Researcher: The target is a Pseudomonas peptidase M10 metallopeptidase domain-containing protein, possibly just one domain of it: MRHAAWANNSASRQPLTLYLVLHNDTSHHGTQELRQDYFAWLIKDLESFTGRYVRLAFIRDVPGLTDFAYQSDDVDETYYAWKNRMDRYVIDNGLERNATTKYLLLTQNRINSKTLGASTDKSYTGIASLETFAIPAHELGHMLGGTHEAAEVI

The starting design is an 87-residue minibinder: MVKFDEETLKKIVNYVEKNFSEKRKKKLVKLLQEPLENGNKKSVDFILLFLAFAFSDGKKTTDEEDFEKSMKKAVEIAKKLVERLEQ

A model of the two together, with the target as the first chain:
């Protein structure tokens, strides 16, 4: 009845949609494991804080997307290459482009020995290592924030 | 880079006071109190970054040093934020 409650209780509140793009090197992680261990706690926080339903969608095994070469000492170049790749996929597949929809690449390894993740203050997308349970949430905190967007999302 | 310091705390308080209803302020306080009591630094960090990111500029990389510092400082600032909002 989650859909019915959504339609009935939040007519003025669009859901938060998190597209979790699973890099091919995370193939040993099940989506149930990721949902339960990495995201359940932050979904609880998000739904309570915003009053919005949170939808998770997983993208896995997509040539040209989930095989993106993310490990690099040039984090800026890597982030923008990822963003361009993600943008193309969003356009080609008619996916959402709005303030309440975010796309996060989840990777087995760090971007480099120093850097755990990357995003921007207006980003619809970012990169987060699965090295610890807190890294994806930390990047989502960055991606969901923003002066005007934070007021709208909250 | 987001810094969880006294200046950021003032900006968060001002933002919340201007934009949140009393009901929503109470919800925020309750949301922060549980992880503070339980020592759940990652939840506190997430909530504060969500609120505070508005005061930072541009692209953000998350280096390991900055990540660890963020979680430590987030707990300190969240305690002060809760105190100020409960008045």
């Amino acid at each position: 009845m989650r859909h019915a409650a959504w339609a009935n209780n939040s007519a003025s509140r669009q859901p938060l949609t998190l597209y979790l793009v699973l890099h091919n090197d995370t193939s040993h992680h099940g989506t149930q494991e990721l949902r339960q261990d990495y995201f359940a706690w932050l979904i609880k926080d998000l739904e309570s804080f915003t009053g919005r339903y949170v939808r998770l969608a997983f993208i896995r095994d997509v040539p040209g997307l989930t095989d993106f070469a993310y490990q690099s000492d040039d984090v800026d170049e890597t982030y923008y290459a990822w963003k361009n790749r993600m943008d193309r996929y969003v356009i080609d597949n008619g996916l959402e482009r709005n303030a309440t929809t975010k796309y996060l690449l989840l990777t087995q390894n760090r971007i480099n020995s120093k850097t755990l993740g990357a995003s921007t203050d207006k980003s619809y997308t970012g990169i987060a290592s699965l090295e610890t349970f807190a890294i994806p949430a930390h990047e989502l905190g960055h991606m969901l924030g923003g002066t005007h967007e934070a007021a709208e999302v909250i | 880079m987001v810094k969880f310091d006294e200046e950021t705390l003032k900006k968060i308080v001002n933002y919340v006071e201007k934009n949140f209803s009393e009901k929503r302020k109470k919800k925020l306080v309750k949301l922060l109190q549980e992880p503070l009591e339980n020592g759940n630094k990652k939840s506190v960090d997430f909530i504060l970054l969500f609120l505070a990111f508005a005061f930072s500029d541009g692209k953000k990389t998350t280096d390991e040093e900055d990540f660890e510092k963020s979680m430590k400082k987030a707990v300190e600032i969240a305690k002060k934020l809760v105190e100020r909002l409960e008045q």

Where is the site?

Modeller: It spans the target's helices around W41 to F49 and A134 to L144, the strand from T115 to T120, and neighbouring loops. Every structure and outcome here is computed, not measured. The starting design has no reliable placement on the target, so its contacts are unknown.

Researcher: The first round is E64S, in the binder's fourth helix. Does it strengthen or weaken binding?

Modeller: Neither; predicted binding stays about the same. Removing the charge leaves the placement uncertain, and the start remains the working design.

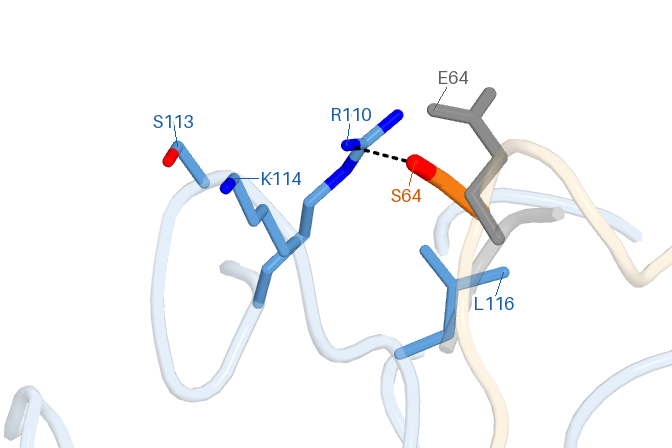
E64S near target R110, S113, K114 and L116, with the old side chain gray, the new one orange and target residues blue. Dashes in these pictures mark polar contacts in a single prediction; the discussion ignores those that don't recur across predictions.

Researcher: Y15L, in the first helix: good idea or bad?

Modeller: Bad, by the prediction; affinity drops. Leucine gives up the ring and hydroxyl, but there is no dependable pose to show why that matters.

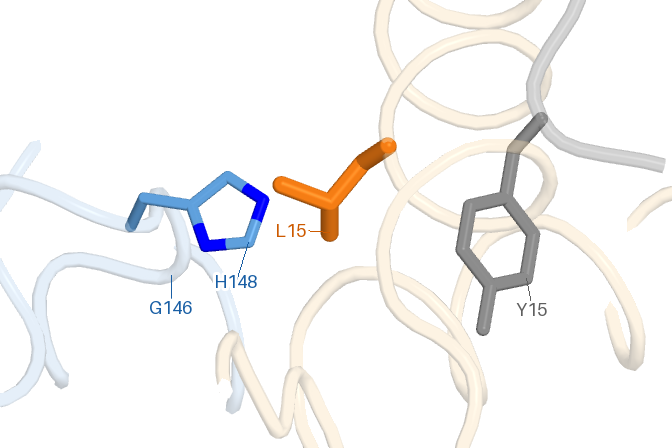
Y15L with target G146 and H148, the old binder overlaid on the new pose.

Researcher: Is binding preserved with G58T in a loop and T62S in the adjoining strand?

Modeller: No, it's predicted to fall. The pose stays unresolved, and neither change can be singled out.

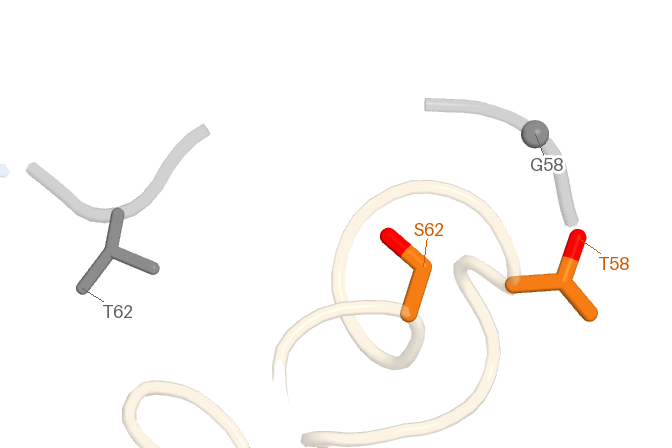
G58T and T62S, the old binder overlaid on the new pose, with no target residue near enough to draw.

Researcher: Does G58A alone make a better or worse binder?

Modeller: A predicted worse one, still without a trustworthy pose. Both replacements suggest this loop may need glycine's backbone freedom.

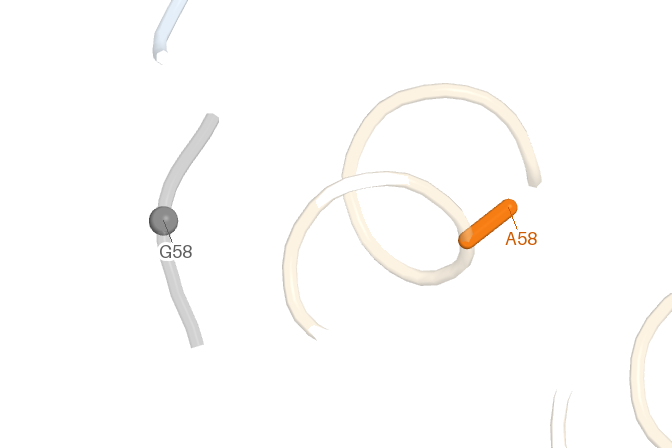
G58A, the old binder overlaid on the new pose, with no target residue within drawing range.

Researcher: Do F20L, in a loop, and E64F together strengthen or weaken binding?

Modeller: They're predicted to weaken it. One removes a ring and the other adds one, but no reliable contacts explain the loss.

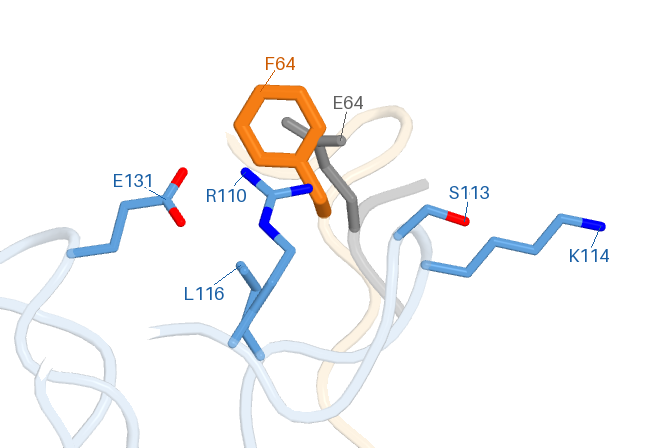
E64F with target R110, S113, K114, L116 and E131.

Researcher: Are E34A in the second helix and L51F in the third a good idea?

Modeller: Neither good nor bad; modelled binding holds steady. Shedding a charge and enlarging a hydrophobic side chain leaves the pose unsettled.

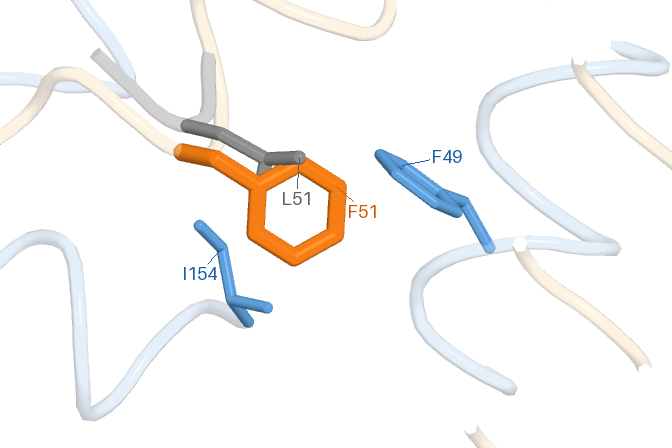
L51F with target F49 and I154.

Researcher: Does binding survive F46P, in the third helix?

Modeller: It's reduced in the prediction. The placement remains doubtful, but proline lacks a backbone amide hydrogen and may disturb the helix.

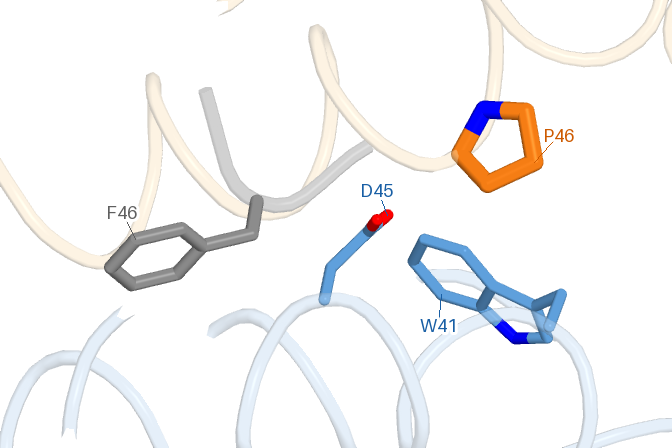
F46P with target W41 and D45, the old binder overlaid on the new pose.

Researcher: And F46Y: better or worse?

Modeller: Worse, as modelled, again with no firm pose. Tyrosine keeps the ring and tolerates a helix, so both results may reflect a need for a large, fully nonpolar side chain.

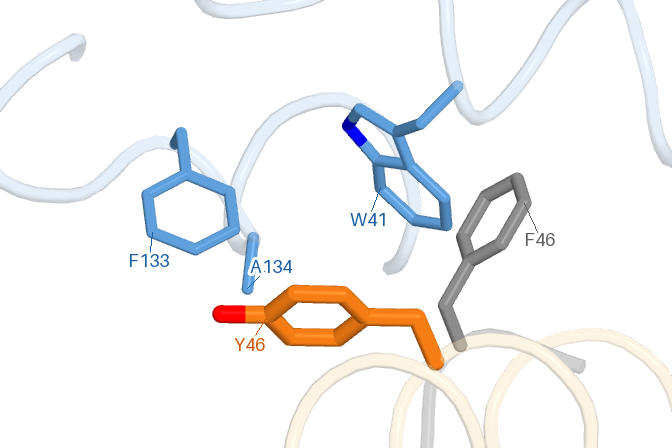
F46Y with target W41, F133 and A134.

Researcher: Does E64V strengthen or weaken binding?

Modeller: Neither; the prediction hardly moves. Like serine, valine fails to settle the pose. The working design is still the start.

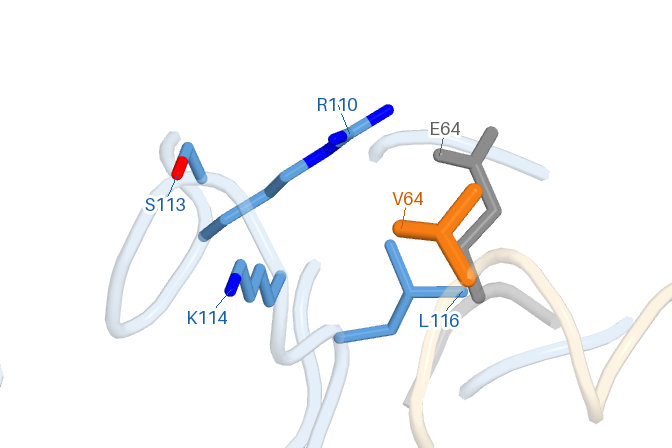
E64V with target R110, S113, K114 and L116.

Researcher: F53S replaces a third-helix residue whose contacts are unknown. Good idea or bad?

Modeller: Good; predicted affinity rises, and a credible pose appears. S53 only grazes target D121, K122, G141, H142 and G145. Glycines let a helix approach closely, so the bulky ring was probably in the way. F53S enters the working design.

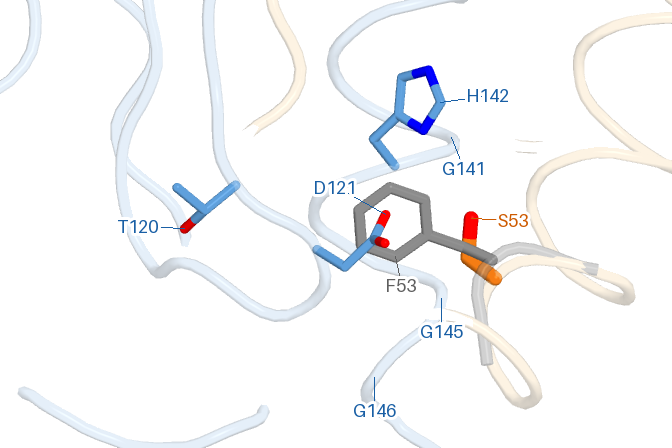
F53S with target T120, D121, G141, H142, G145 and G146.

Researcher: Is binding preserved with Y15Q?

Modeller: Y15 now packs against target H148 and hydrogen-bonds to it. With the change, predicted binding is essentially preserved. Q15 has no lasting contact and binder T61 leaves target T115, but binder R24 gains a hydrogen bond to the backbone of target I154, which may compensate. Y15 stays.

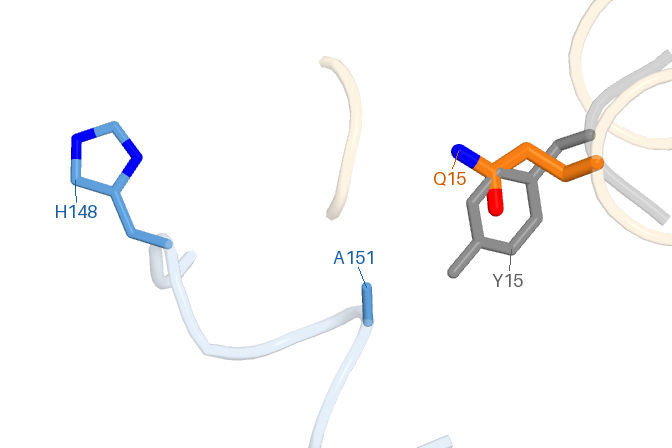
Y15Q with target H148 and A151.

Researcher: Does S56V, in the loop after the third helix, make a better or worse binder?

Modeller: S56 hydrogen-bonds to target D121 and, through backbone, to K122. The variant is a predicted worse binder. V56 merely brushes D121. Binder G58 trades its backbone pairing with D121 for a different hydrogen bond, and binder K59 and Y15 lose packing. New contacts at target I154 don't make up for it. Valine has no hydroxyl to offer the carboxylate, which probably unsettles the loop.

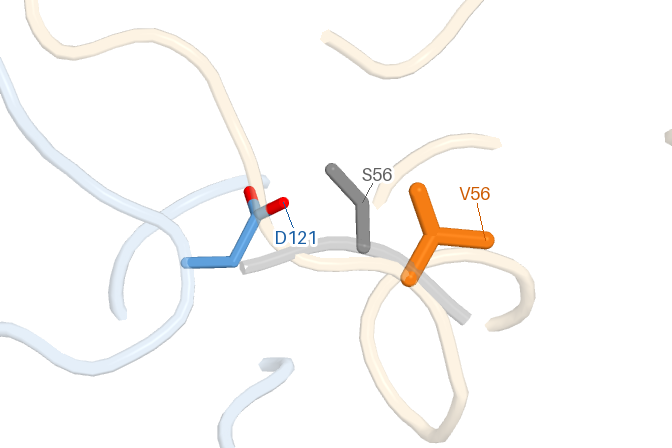
S56V beside target D121.

Researcher: Does F20Y strengthen or weaken binding?

Modeller: F20 rests against target F49. The change is predicted to strengthen binding. Y20 keeps that contact, while binder S53 gains a hydrogen bond to target D121 and binder K59 packs against target Y80. The added hydroxyl has no evident target partner, so the benefit may come from a shift in seating. F20Y is carried forward.

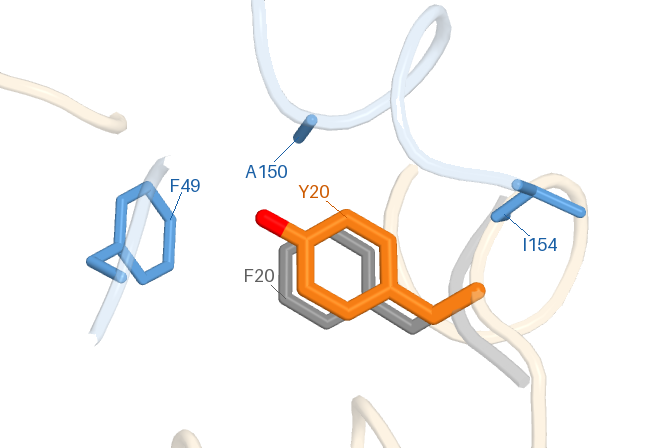
F20Y with target F49, A150 and I154.

Researcher: K42R with K60R: good idea or bad?

Modeller: K42, in the third helix, lies against target W41, F133 and A134. K60, in the strand, pairs its backbone with target S119, packs against D121 and H142, and forms a salt bridge with D121. The pair is a bad idea by the prediction; binding drops. Both arginines keep those contacts, but binder K59 loses target Y80 and T120. The larger charged groups may displace the strand, though neither can be blamed alone.

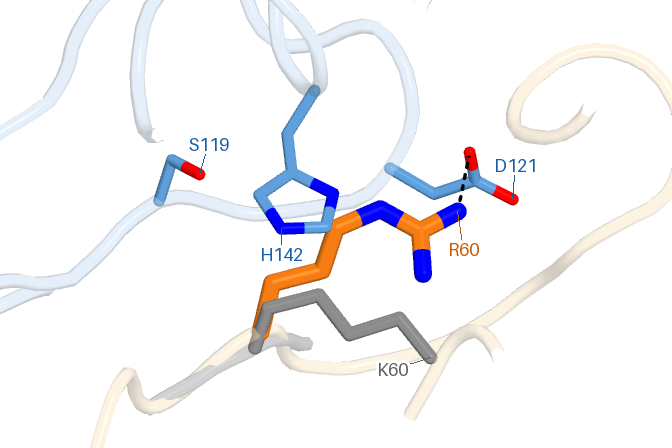
K60R with target S119, D121 and H142.

Researcher: Is binding preserved with F50M, in the third helix?

Modeller: F50 sits against target L46, F49, T50 and L144. Predicted binding is preserved and greatly improved. M50 swaps target T50 for G141 and keeps the rest. Binder F46 gains target D45 and L144, although binder Y20 leaves target F49. Flexible methionine probably fits this hydrophobic patch better than a rigid ring, letting the helix settle. F50M joins the working design.

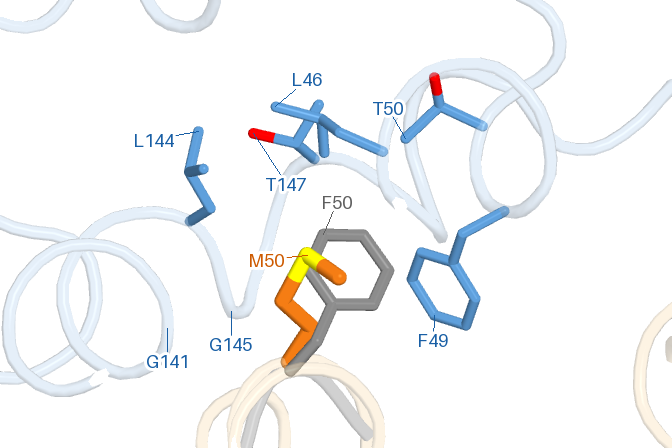
F50M with target L46, F49, T50, G141, L144, G145 and T147.

Researcher: Does R24E, in the second helix, give a better or worse binder?

Modeller: R24 packs against target E152 and forms a salt bridge with it. The prediction is a worse binder. E24 instead hydrogen-bonds to the backbone of target A4 and touches A4 and W6, and binder K27 also meets W6. Binder Y15 loses target H148 and E149, and binder F46 loses L144. Reversing the charge likely turns attraction to E152 into repulsion.

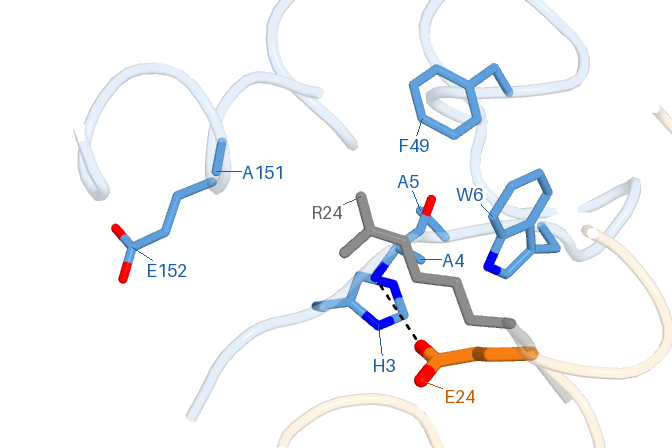
R24E with target H3, A4, A5, W6, F49, A151 and E152.

Researcher: Do L49T, in the third helix, and E64A strengthen or weaken binding?

Modeller: L49 contacts target H138, G141 and H142. E64 forms a salt bridge with target R110, pairs its backbone with K114 and touches L116, but sits near the like-charged E131. Together the changes are predicted to strengthen binding.

T49 keeps the same partners. A64 loses the salt bridge and the repulsion, keeps the backbone bond, and packs against K114 and L116. Binder T62 gains target L116 and binder M71 gains A134, while binder V2, Y15 and T61 lose some packing. Smaller side chains may allow a closer fit, but the credit can't be divided. Both are kept.

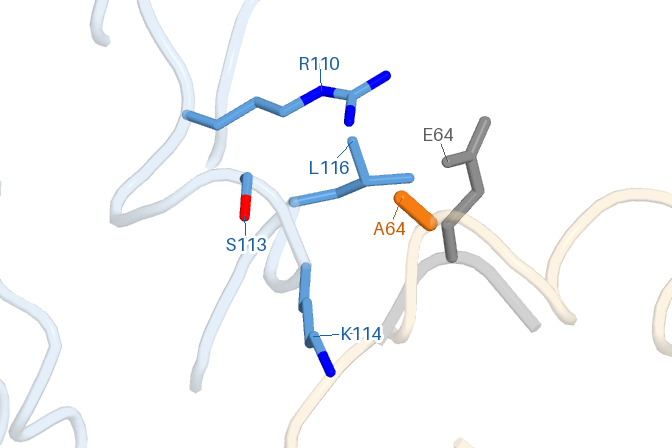
E64A with target R110, S113, K114 and L116.

Researcher: D45F, in the binder's third helix: good idea or bad?

Modeller: Binder D45 hydrogen-bonds to target H138. It's a bad idea as modelled; affinity falls. F45 packs against H138 but can't make that bond. Binder M50, S53 and T61 lose packing on target F49, H142 and T115 respectively, despite new contacts at I154 and V75. The histidine seems to prefer a compact polar partner.

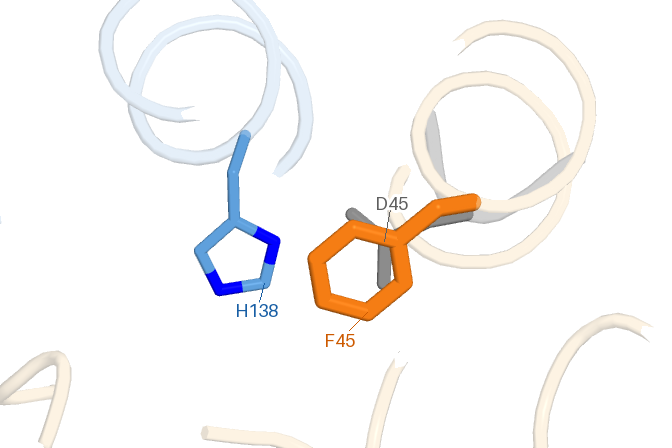
D45F beside target H138.

Researcher: Which design comes out best overall?

Modeller: The one carrying F20Y, L49T, F50M, F53S and E64A. It has a confident modelled interface and is predicted to bind far better than the start: MVKFDEETLKKIVNYVEKNYSEKRKKKLVKLLQEPLENGNKKSVDFILTMLASAFSDGKKTTDAEDFEKSMKKAVEIAKKLVERLEQ

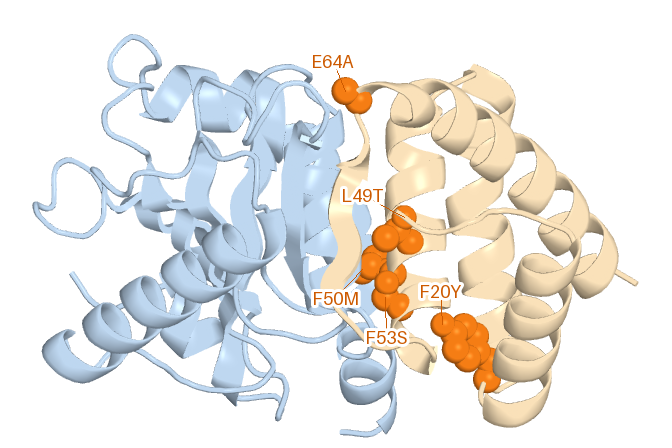
The final complex, target pale blue and binder pale orange, with side chains that differ from the start as orange spheres.

Researcher: So what does this target want from a binder?

Modeller: The predictions favor a closely seated third helix. Binder F46 and flexible M50 supply nonpolar side chains to the patch around target L46, G141 and L144, with binder L28, L31 and L51 covering target F49. Small S53 and T49 fit beside target G141 and H142, and binder D45 gives H138 a polar partner.

They also favor a strand, binder K60 to T62, pairing its backbone with target L116, G117 and S119, followed by small A64 and hydrophobic F67 against L116. Target D121 takes hydrogen bonds from binder S53 and S56 and a salt bridge from K60, while target E152 suits a positive charge at binder 24. Tyrosine is preferred to phenylalanine at binder 20, apparently indirectly.

On the binder, they argue against phenylalanine at 45, 50 or 53, proline or tyrosine at 46, valine at 56, a negative charge at 24, arginines at both 42 and 60, and, more tentatively, replacing G58.